The target was the archaeal sulfur reduction protein DsrE: MTRTLTILLTRGPYVSEAADMAMKTALAARRRGYDVNIFLYLDGAWVSHIVGEKDYNNPGEWLRSAIKRGARVDQCERCTEARDLHQGDINEGIDISGSFRFIDMMSASDRVLTFGG

The starting binder was a nanobody: QVQLVESGGGMVQPGGSLRLSCAASGFTFSNYRMSWVRRAPGKGPEWVSTINNASNQIDYADSVKGRFTISRDNAKNTLYLQMNSLKPEDTALYYCAKDVSRRNLYSGYWGQGTQVTVSS

Modelled complex:
């Protein structure tokens, strides 16, 4: 039976290690065969905006790697709208969703980890 | 304003096929998970299938798995449901839905529905 991990990120990149640790944890869990859900909430939504190549390791890069390995990523609709993030501003493979999607993720998960706060 | 318009329903004999379409407008269709929900006569709503924005995360209800195929064309803002090997129990009003939760199907936006009737 495959175990499911859900990661909630509420804190933005570059203001603490929360985004870094959340994305690295998601990637490590995928490599170990867990089903992984990621919900980007509040300032966590800013990670989706790191779309460009950088000359240093960054949360956007790790997010893209997790998606490539099969992580399911949803981002809060209101959080996205509030930050004026539109099509083309956000990494591919992120679905925009309402808060009930996060509740579904939690209910289907064996563990929930929260980064931020 | 979110608008979802379903089409392609009709009457078909058991074993037949139908292809449903849903024209979406009023939101950036290509960013959102989309679902089909159905309501059989005298029954509550039943989740049928969900497809993510990139069409690489697809889920089906057990009752339709192997017979139905969900797809989308983001360039045309259109969601599809190919229904094969139809059975009388598939008779229902089929709705295209945005932002639905499997735990709360009423949480999102629904279209007006298209009727599918499977009978001899």

The site combined target strands (R72 to D74, D95 and I96), adjoining loop residues (G70, A71 and I94) and helical residues including E77, Q87, F100, R101 and D104. All three of the binder's complementarity-determining regions (CDRs) reached it. Numbering here is sequential along each chain and follows no antibody scheme. All structures and binding effects came from computation rather than experiment. Each design was made from, and compared with, the best one so far, called the template.

The first substitution was N52->K in the binder's CDR2, where the asparagine only grazed target D95. With this change, the binder ended up with far worse predicted binding. The complex could not be modelled reliably, so no contacts explained the loss. A lysine might have paired with D95, but its length and charge may have been unwelcome near target R72 and R101.

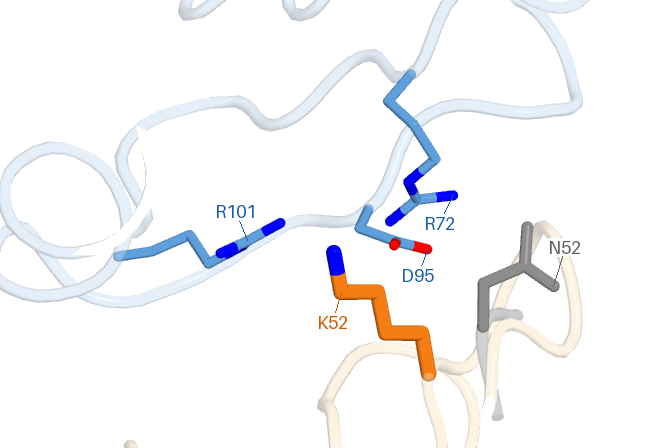
N52->K beside target R72, D95 and R101, with the old side chain in gray, the new one in orange and target residues in blue. Here and below, any dashes link polar atoms that lie close in one sampled model; the discussion ignores those that don't recur across predictions.

In CDR1, N31->L replaced a residue that lay against target I96 and shared a backbone-to-backbone hydrogen bond with it. The variant's predicted affinity was higher, and it became the template. Leucine kept both interactions and also rested against target Q87. A bond between backbones can survive a change of side chain, and the nonpolar leucine may have covered this patch more fully.

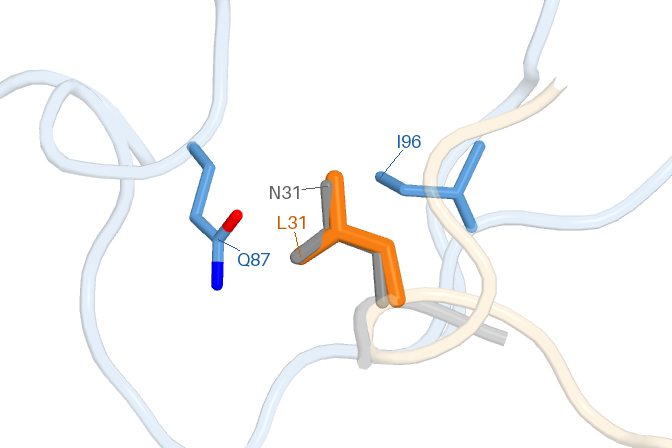
N31->L with target Q87 and I96.

L31->I then exchanged that leucine, in contact with target Q87 and I96, for its isomer. Owing to this substitution, the modelled complex weakened, and leucine stayed. Isoleucine had the same partners and the same backbone bond, so the contacts did not explain the difference. Its branch, which sits closer to the backbone, may have fitted less comfortably.

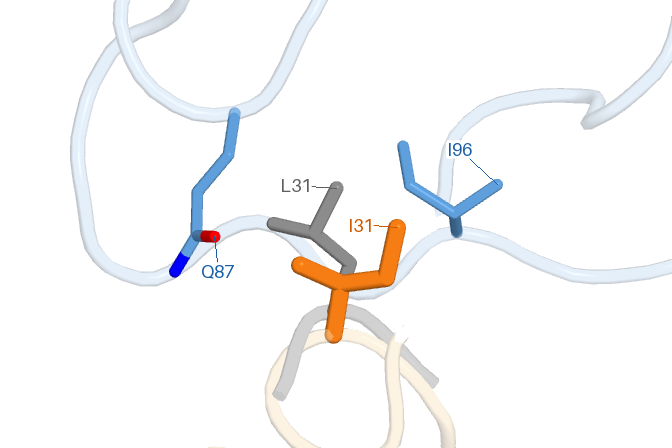
L31->I with target Q87 and I96.

T28->L altered a CDR1 threonine that leaned on target Q87. Given this substitution, predicted binding dropped, and the template was kept. Leucine found no lasting contact with the target, and the backbone of binder R102 lost its hydrogen bond to target D104. The smaller, polar threonine probably suited the space beside Q87 better.

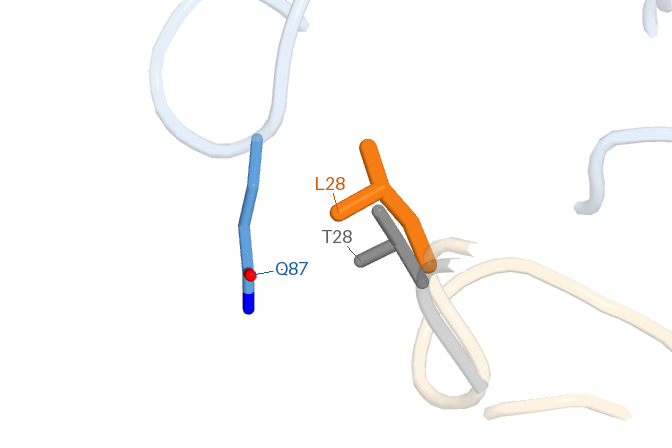
T28->L with target Q87.

Nearby, S30->T added a methyl group to a binder serine that, in the template, was hydrogen-bonded to target Q87. With threonine present, the binder's hold was expected to stay about the same, and serine was retained. Threonine made the same bond, which suggested that either hydroxyl would serve and that the methyl added little.

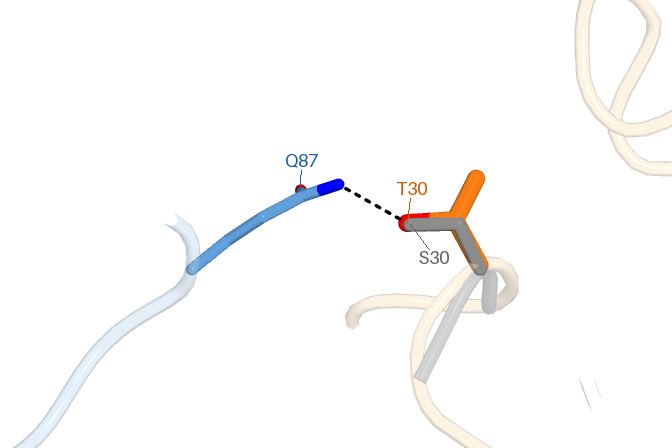
S30->T with target Q87.

N53->W changed a CDR2 asparagine that hydrogen-bonded to the backbone of target I94 and sat against target D95, bonding to it through both backbone and side chain. What this did was lower predicted affinity sharply, and it was set aside. No dependable bound arrangement emerged. The bulky indole ring probably could not fit where the loop ran so close to the target.

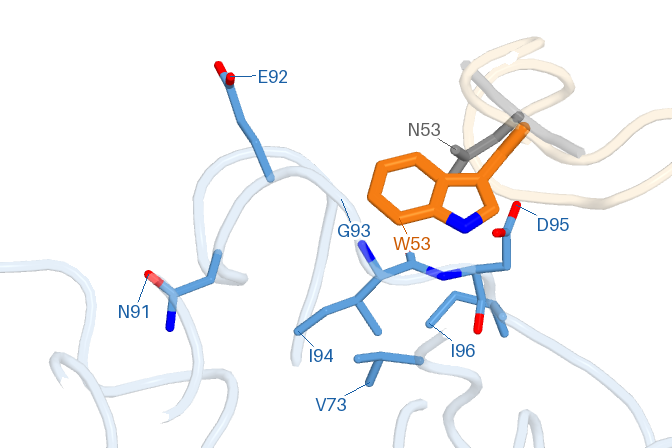
N53->W laid onto the template's pose, with target residues including V73, I94, D95 and I96.

R33->Y replaced a CDR1 arginine that formed salt bridges with target D74 and D95, while lying against the like-charged target R101. As for the tyrosine design, it ended up binding far worse in the prediction, so arginine remained. Its placement on the target was uncertain. A neutral ring could not supply the salt bridges, which were likely worth much more than any relief from repulsion by R101.

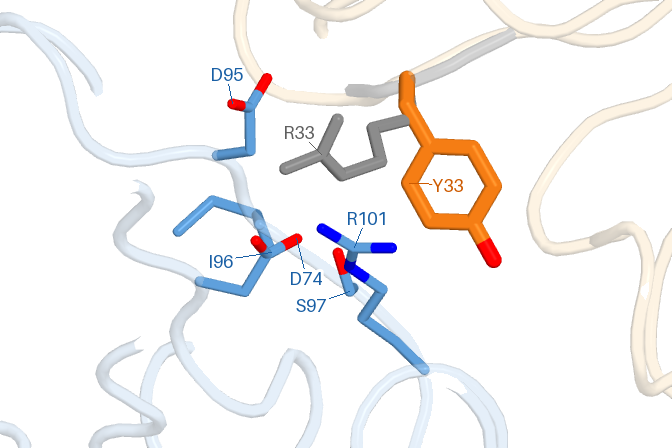
R33->Y laid onto the template's pose, with target residues including D74, D95 and R101.

N53->G removed the binder side chain that bonded to target D95 and the backbone of I94. Predicted affinity was higher than the template's, and this design, carrying L31 and G53, took its place. Only the backbone hydrogen bond to D95 remained, so the contacts alone did not explain the gain. Glycine may have eased crowding or allowed a more favorable backbone conformation. Side-chain hydrogen bonds can also be worth little overall, because polar groups must give up water to form them.

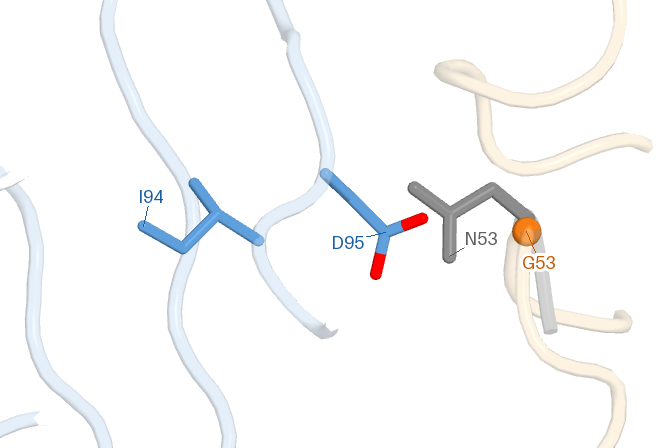
N53->G with target I94 and D95.

In CDR3, D99->T removed a negative charge that sat close to another, on target E77. Owing to this change, the complex weakened greatly in the model, and aspartate was kept. Threonine touched target S97, and binder N52 gained a hydrogen bond to target D95, neither of which accounted for the loss. Perhaps the aspartate helped to shape CDR3 or balanced the binder's own positive residues.

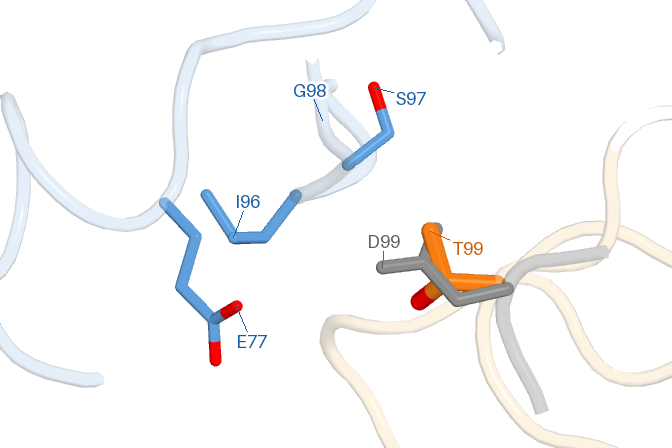
D99->T with target E77, I96, S97 and G98.

S107->I enlarged a serine in the binder's CDR3 that rested on target F100. Computed binding, given the isoleucine, stayed about level, and the template was unchanged. The new side chain met the same ring and found no other partner. Extra nonpolar surface beside an aromatic residue apparently brought no net benefit here.

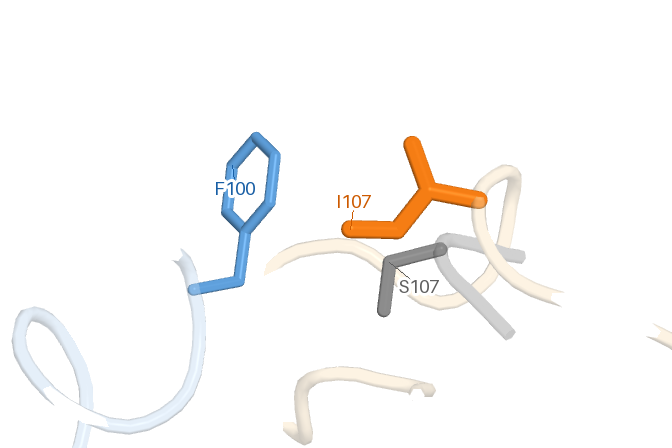
Binder S107->I with target F100.

L31->N restored the original CDR1 residue in place of the leucine touching target Q87 and I96, now with G53 in the binder. With asparagine present, the predicted hold on the target was about as firm as before, and L31 was carried forward. The Q87 contact disappeared, while both interactions with I96 persisted. Leucine's earlier advantage may therefore have been modest, or dependent on the residue at position 53.

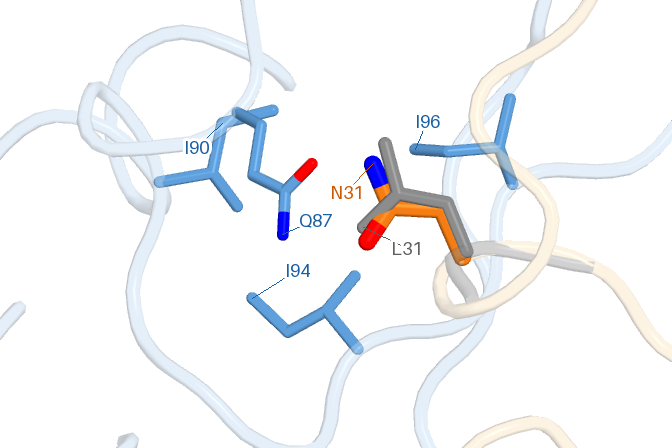
L31->N with target Q87, I90, I94 and I96.

Y32->I replaced the CDR1 tyrosine that hydrogen-bonded to target E77 and lay against both E77 and I96. Its effect was to lower predicted affinity greatly, and it was not adopted. Isoleucine reached only I96, and binder T28 lost touch with target Q87, although binder N52 gained a hydrogen bond and close contact with target D95. Tyrosine probably suited this spot because it offered a ring to the nonpolar neighbor and a hydroxyl to the acidic one.

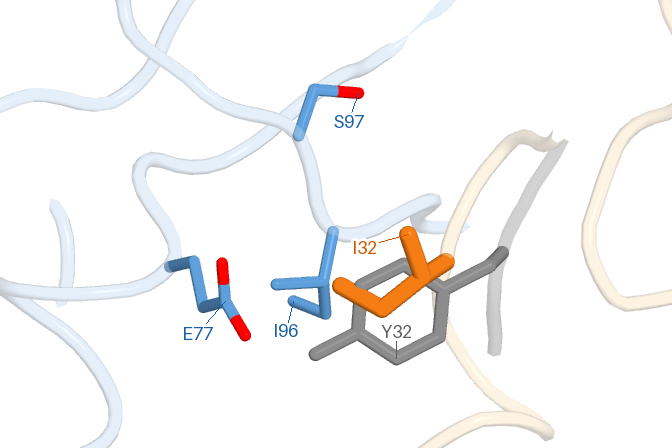
Y32->I with target E77, I96 and S97.

G53->P changed the CDR2 glycine whose backbone bonded to target D95. With proline, the binder ended up far worse in predicted binding, so glycine stayed. The model gave no trustworthy complex. Proline has no backbone amide hydrogen to donate and restricts backbone angles, so it could have disrupted both the bond and the shape of the loop.

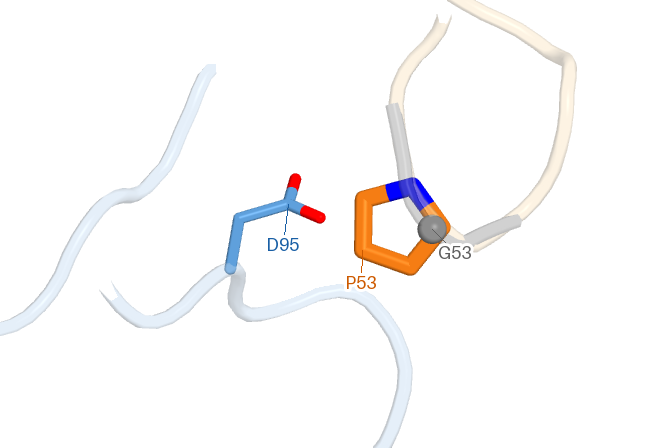
G53->P laid onto the template's pose, with target D95.

Further along CDR2, Q57->L replaced a glutamine that hydrogen-bonded to the backbone of target A71 and lay along target R72. This variant's computed affinity was far lower than the template's, and it was dropped. Its position on the target could not be settled. Leucine has roughly similar bulk but no polar group, which pointed to the missing hydrogen bond as a likely cause.

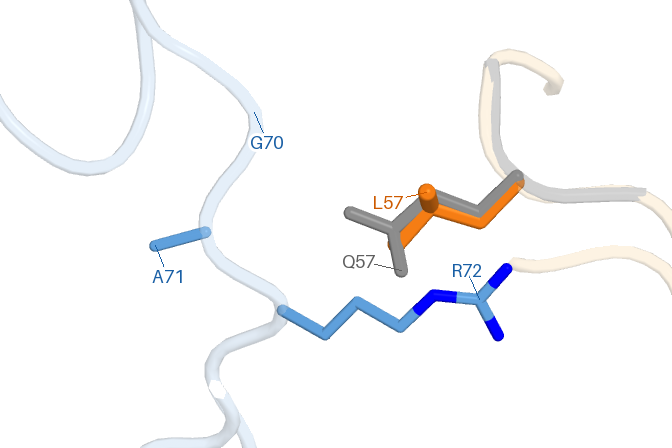
Q57->L laid onto the template's pose, with target G70, A71 and R72.

At the base of CDR3, K98->D reversed the charge of a lysine that formed a salt bridge with target E77. Owing to the reversal, the predicted complex weakened, and the template stood. Aspartate had no stable target partner, and contacts shifted along the loop. Binder V100 met E77 and binder R103 met target F100, while D99 no longer sat close to E77. Binder R102 gained a salt bridge to target D104, but its backbone and binder S101 lost their hydrogen bonds to that residue. The gains apparently did not repay the losses.

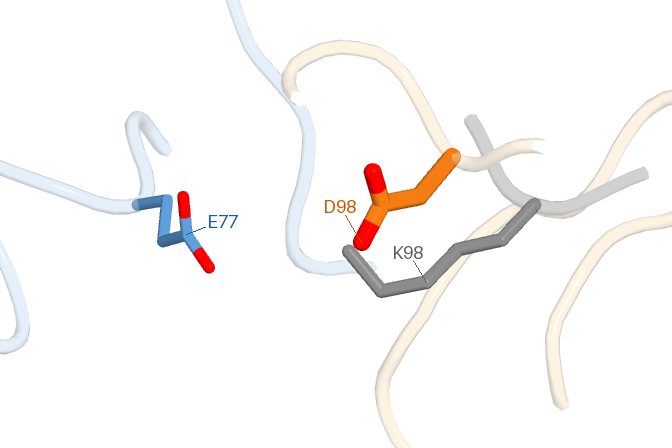
K98->D with target E77.

K98->R offered target E77 a different positive group in place of the same salt-bridging lysine. Given arginine, predicted binding rose, and this design became the template. The salt bridge persisted, and binder D99 came to rest on target F100. Binder S107 left F100, however, and hydrogen bonds were lost between the binder's R102 backbone and target D104, and between binder R103 and target S107. Arginine's longer reach and broad guanidinium group may have engaged E77 better, though the shifts elsewhere in the loop could also have contributed.

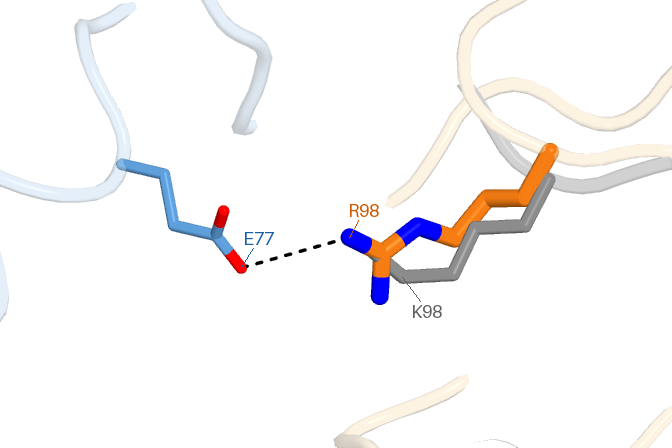
K98->R with target E77.

D59->R reversed the charge of a CDR2 aspartate that was salt-bridged to target R72. What this did was lower expected affinity by a wide margin, and aspartate was retained. No bound structure could be assigned with confidence. Most likely, an attractive pair had been exchanged for repulsion between arginines.

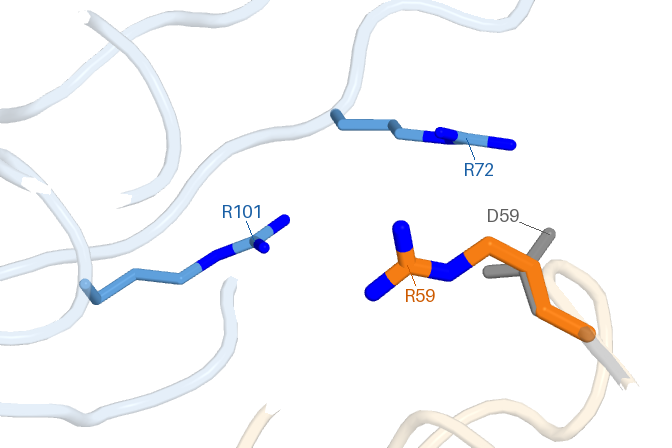
D59->R laid onto the template's pose, with target R72 and R101.

The best design carried N31->L, N53->G and K98->R. Its interface was modelled with confidence, and it was predicted to bind far better than the starting nanobody.

Its sequence was: QVQLVESGGGMVQPGGSLRLSCAASGFTFSLYRMSWVRRAPGKGPEWVSTINGASNQIDYADSVKGRFTISRDNAKNTLYLQMNSLKPEDTALYYCARDVSRRNLYSGYWGQGTQVTVSS

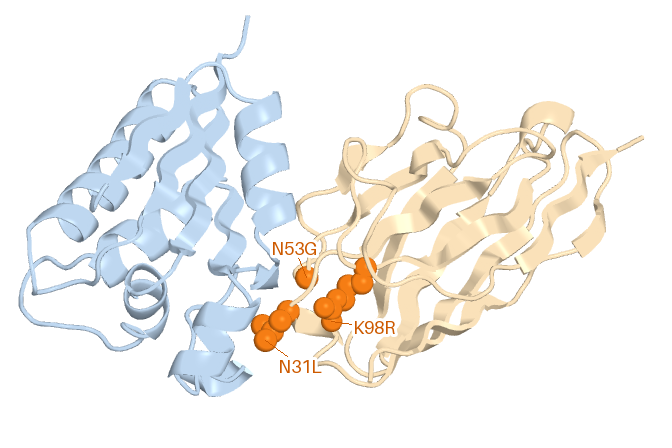
The whole final complex, with the target in pale blue, the binder in pale orange and the side chains that differ from the start as orange spheres.

Taken together, the predictions favored a binder that matched the target's charges: R33 against target D74 and D95, D59 against target R72, and a positive residue at 98, preferably arginine, against target E77. They also favored side chains that combined close contact with a hydrogen bond, namely Y32 beside target E77 and I96, and Q57 beside target A71 and R72. Backbone bonds joined binder position 31 to target I96 and position 53 to target D95. Glycine did best at 53, while at 31 leucine was preferred to isoleucine, and asparagine did about as well as leucine once G53 was present.

Binder positions 30 and 107 tolerated the substitutions tried, without predicted gain. The predictions argued against tryptophan or proline at 53, lysine at 52, leucine at 28, and removing or reversing a salt-bridging charge. They also favored keeping binder D99, even though its charge lay close to that of target E77.